Q: The target is the protein with UniProt accession Q9LSS7: MGNTSDDDKILSYEDVVLRRSDLDILNGPIFLNDRVIEFYLSFLSTVHSSTTISLIPPSIAFWISNCPDTEYLKDFMKPLNLRDKDLLILPVNDNSNVEVAEGGLHWSLLVYYKEANTFVHHDSYMGVNRWSAKQLFKAVSPFVSNGDASYKECTDTPQQKNGYDCGVFLLATARVICEWFSSGGMKNRDELWFANVKETVPDLVNHLREEILALIKKLMSESVSK

The starting antibody Fv, numbered sequentially along each chain, is: VH: QVQLQESGPGLVKPSQTLSLTCSFSGFSLSTGQVGVGWIRQPSGKGLEWLAYINWDKAKSYNPSLKSRLTISKDTSKNQVSLKITSVTAADTAVYFCARYAASTFDYWGQGTLVTVSS VL: DIQMTQSTSSLSASVGDRVTITCRASQRITHFLAWYQQKPGKAVKLLIYFASSLQSGVPSRFSGSGSGTDYTLTISSLQQEDFATYFCQQPYSEPTTFGQGTKLEIK

A: All structures and outcomes here are computed predictions, not measurements.

Q: With H: and L: marking the antibody's heavy and light chains, and target residues unprefixed, does changing L:threonine 96 to tryptophan improve binding? This CDR-L3 threonine has no consistent target contact.

A: No, predicted binding is far worse. The candidate has no reliable pose, so contacts cannot explain the loss.

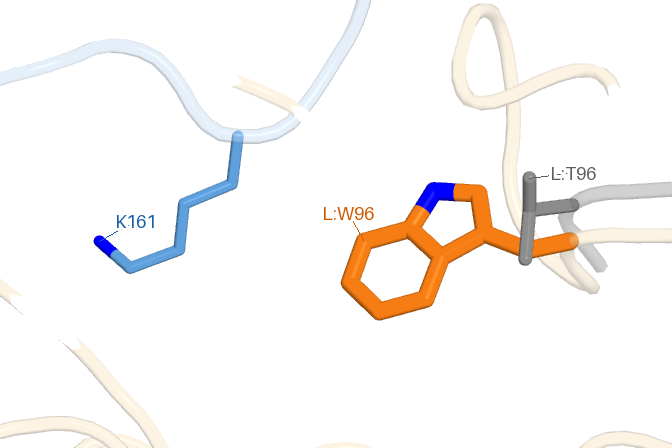
L:threonine 96 to tryptophan near Lys161, with the old side chain gray, the new one orange and the target blue. Here and below, any dashes link polar atoms that lie close in one sampled model; some don't hold up in repeat predictions, and the text doesn't count them.

Q: In CDR-L3, L:Tyr92 lies against Gly163 and Tyr164, sharing a backbone hydrogen bond with Gly163. Is L:tyrosine 92 to histidine expected to keep, gain or lose binding?

A: It is expected to lose binding, and the pose becomes uncertain. Histidine has the same backbone, so the loss may come from its smaller, more polar ring packing less well.

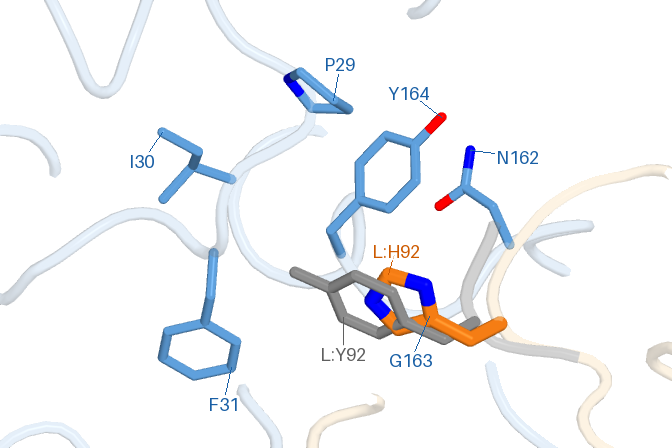
L:tyrosine 92 to histidine, with the target's Phe31, Gly163 and Tyr164.

Q: Back at the threonine without steady contacts, is L:threonine 96 to phenylalanine harmful or helpful?

A: Very harmful, by prediction. No dependable pose emerges. As with tryptophan, aromatic bulk alone appears not to suit this position.

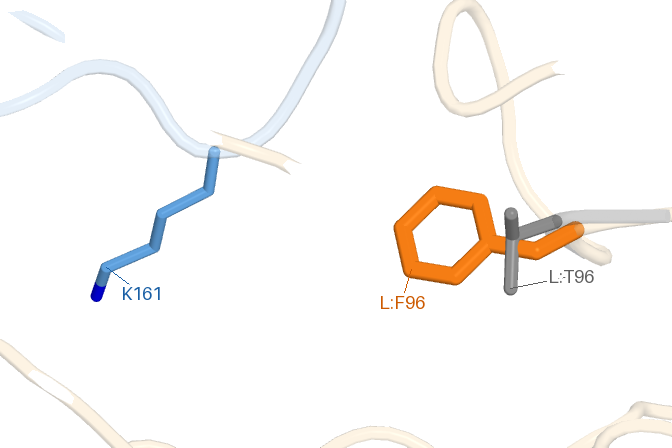
L:threonine 96 to phenylalanine near Lys161.

Q: At that same position, rank L:threonine 96 to tyrosine against the baseline. Which binds more strongly?

A: The candidate is predicted to be far stronger and becomes the baseline. L:Tyr96 hydrogen-bonds to the backbone of Lys161. Phenylalanine lacks only the hydroxyl, so that group probably makes the difference. Elsewhere, H:Trp55 meets Pro202 and L:Arg28 forms a salt bridge with Glu102, while H:Gln33 and H:Ser103 give up hydrogen bonds.

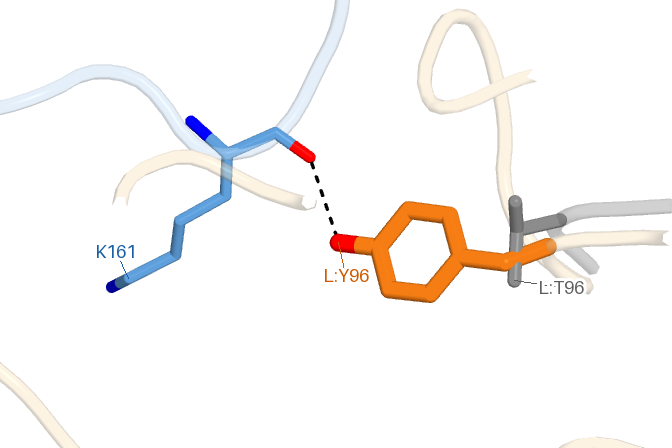
L:threonine 96 to tyrosine near Lys161.

Q: In CDR-L1, L:His31 rests against Leu105. Is L:histidine 31 to asparagine an improvement or a regression?

A: A large predicted regression. Asparagine still touches Leu105, and the heavy chain even gains contacts, so the contacts do not explain it. A polar amide may be a poor neighbor for leucine.

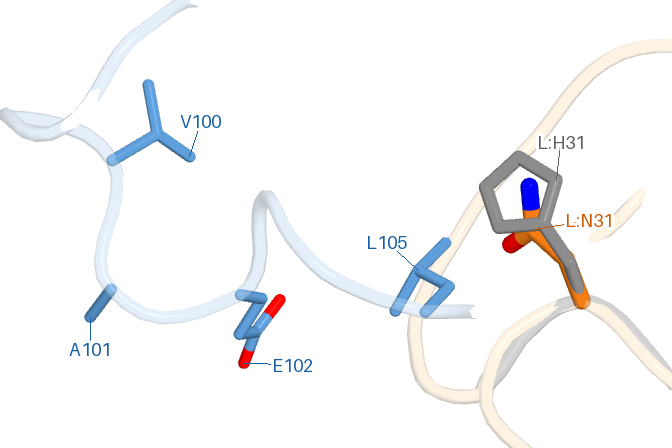
L:histidine 31 to asparagine beside Glu102 and Leu105.

Q: Do H:tyrosine 100 to glutamine and L:histidine 31 to valine together improve binding? The tyrosine, in CDR-H3, leans on Lys161, and the histidine on Leu105.

A: Yes, predicted binding goes up, and both changes enter the baseline. L:Val31 keeps the Leu105 contact, while H:Gln100 only grazes Lys161. H:Asn54 and the H:Ala102 backbone gain hydrogen bonds to that lysine, H:Ala101 meets Met126, and the Glu102 salt bridge disappears. Valine may suit the nonpolar leucine, and glutamine may free room around Lys161, but neither change can be credited alone.

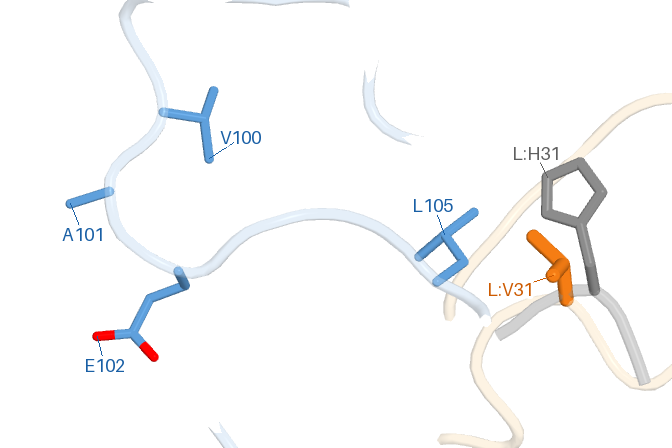
L:histidine 31 to valine beside Glu102 and Leu105.

Q: In CDR-H3, H:Ala101 now touches Met126. Should H:alanine 101 to serine keep, gain or lose binding?

A: It is expected to keep it, and the baseline stands. Serine still touches Met126, and L:Phe50 reaches Leu105. The added hydroxyl finds no hydrogen-bond partner on the target, which may be why little changes.

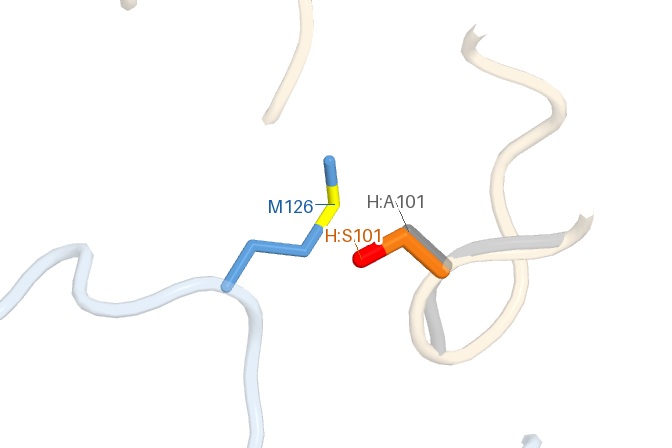
H:alanine 101 to serine beside Met126.

Q: In CDR-L3, L:Pro91 only brushes Tyr125, Lys161, Asn162 and Gly163. Is L:proline 91 to glutamate harmful or helpful?

A: Neither; it is modelled as roughly neutral, so proline stays. Glutamate lies against Tyr125 and hydrogen-bonds to it, while H:Trp55 loses Pro202. That loss, or the cost of partly burying a charge, may cancel the gain.

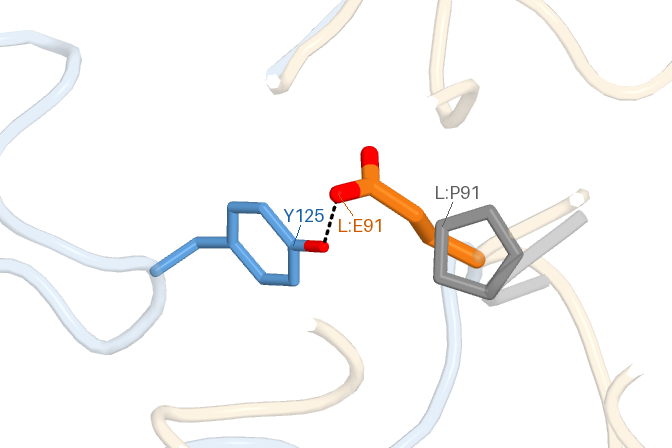
L:proline 91 to glutamate beside Tyr125.

Q: Returning to the alanine against Met126, how does H:alanine 101 to proline rank against the baseline?

A: The candidate appears stronger in the prediction and becomes the baseline. Proline keeps the Met126 contact, and the salt bridge between L:Arg28 and Glu102 returns. Alanine and serine touch Met126 too, so proline's advantage may lie in stiffening the loop or offering more nonpolar surface.

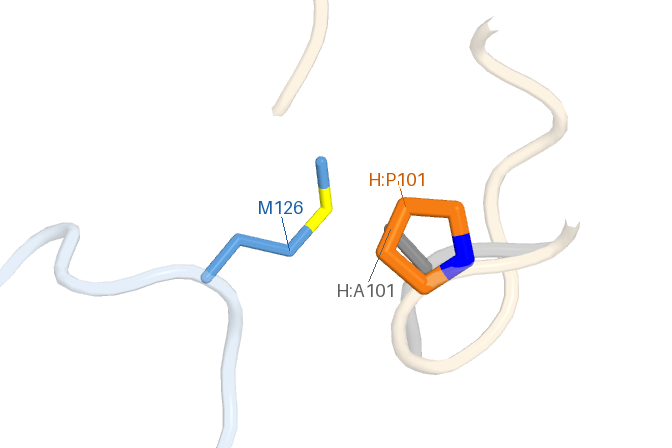
H:alanine 101 to proline beside Met126.

Q: One candidate combines H:glutamine 100 to aspartate, H:serine 103 to histidine and L:tyrosine 92 to threonine. The glutamine grazes Lys161, the CDR-H3 serine touches Lys161 and hydrogen-bonds to Tyr125, and the tyrosine holds Gly163 and Tyr164. Improvement or regression?

A: A large predicted regression, with no trustworthy pose. Replacing the serine hydroxyl or the tyrosine ring could matter, as could the new charge, but their effects cannot be separated.

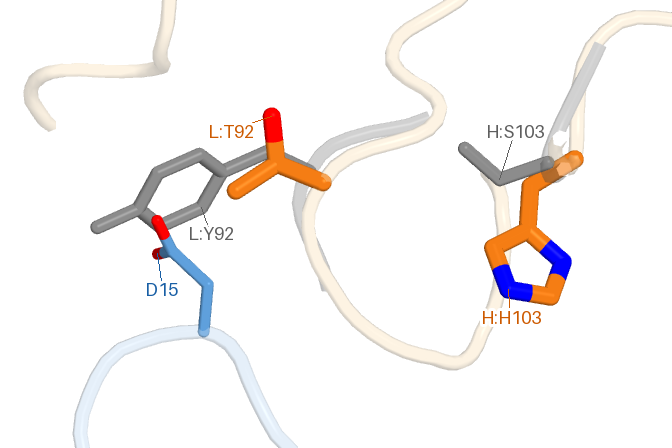
L:tyrosine 92 to threonine and H:serine 103 to histidine, with Asp15 drawn and the old binder overlaid on the new pose.

Q: In CDR-H3, H:Thr104 hydrogen-bonds to Tyr125 and touches Met126. Does H:threonine 104 to glutamate improve binding?

A: No, predicted binding stays about the same, so threonine remains. Glutamate preserves both contacts and also leans on Tyr125. New heavy-chain contacts with Lys198 and Pro202 may be offset by hydrogen bonds lost from H:Gln33 and H:Ser103.

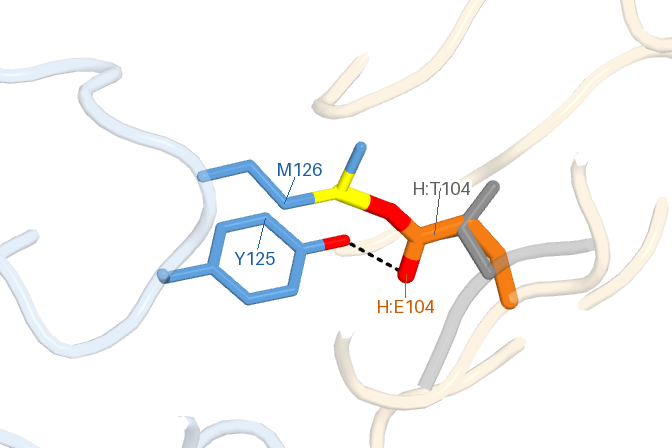
H:threonine 104 to glutamate beside Tyr125 and Met126.

Q: Should L:tyrosine 92 to isoleucine, replacing the ring against Gly163 and Tyr164, keep, gain or lose binding?

A: It is expected to lose a great deal, and the binder cannot be placed reliably. Together with histidine, this suggests that neither a smaller ring nor a branched hydrophobic group substitutes for tyrosine.

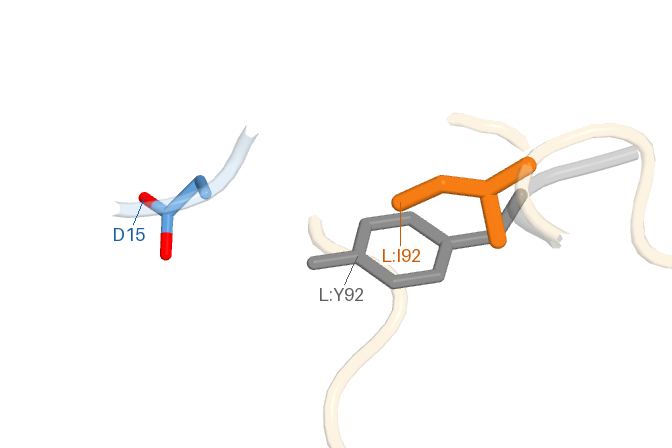
L:tyrosine 92 to isoleucine, with Asp15 drawn and the old binder overlaid on the new pose.

Q: In CDR-L1, L:Phe32 sits against Tyr125 and Gly163. Is L:phenylalanine 32 to valine harmful or helpful?

A: Roughly neutral, as computed, and the baseline holds. Valine keeps Gly163 but trades Tyr125 for the target's Phe31. The Glu102 salt bridge goes, while new hydrogen bonds to the backbones of Gln160 and Met126 may compensate.

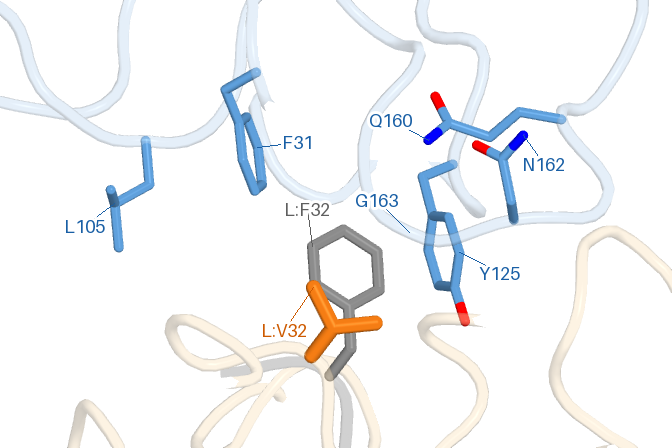
L:phenylalanine 32 to valine, with the target's Phe31, Tyr125 and Gly163.

Q: For that same ring, how does L:phenylalanine 32 to glutamate rank against the baseline?

A: The baseline is predicted to bind more strongly. Glutamate touches Phe31, Tyr125 and Gly163, but L:Val31 loses Leu105 and H:Trp55 loses Pro202. Since valine is tolerated, an unpaired charge is a likelier cause than the missing ring.

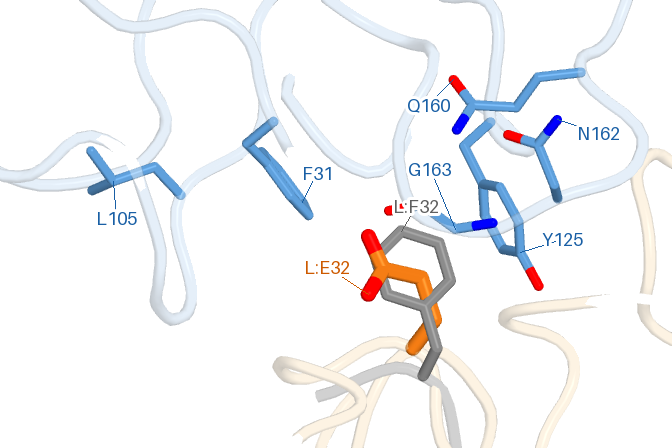
L:phenylalanine 32 to glutamate, with the target's Phe31, Tyr125 and Gly163.

Q: Which design ranks best overall?

A: The one combining H:Gln100, H:Pro101, L:Val31 and L:Tyr96, predicted to bind far better than the start: VH: QVQLQESGPGLVKPSQTLSLTCSFSGFSLSTGQVGVGWIRQPSGKGLEWLAYINWDKAKSYNPSLKSRLTISKDTSKNQVSLKITSVTAADTAVYFCARQPASTFDYWGQGTLVTVSS VL: DIQMTQSTSSLSASVGDRVTITCRASQRITVFLAWYQQKPGKAVKLLIYFASSLQSGVPSRFSGSGSGTDYTLTISSLQQEDFATYFCQQPYSEPYTFGQGTKLEIK

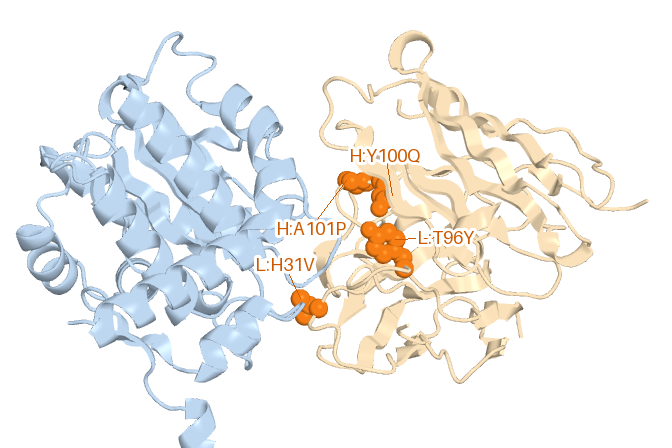
The final complex, with the target pale blue, the binder pale orange and the changed side chains as orange spheres.

Q: What does this target want from a binder?

A: The predictions favor hydrogen bonds around Lys161, from L:Tyr96, H:Asn54 and the H:Ala102 backbone, with L:Tyr92 against Gly163 and Tyr164. They favor compact nonpolar side chains, H:Pro101 on Met126 and probably L:Val31 on Leu105, and hydrogen-bond partners for Tyr125 such as H:Ser103 and H:Thr104.

They disfavor replacing L:Tyr92, swapping L:Tyr96 for an aromatic without the hydroxyl, and putting asparagine in place of L:Val31 or glutamate in place of L:Phe32.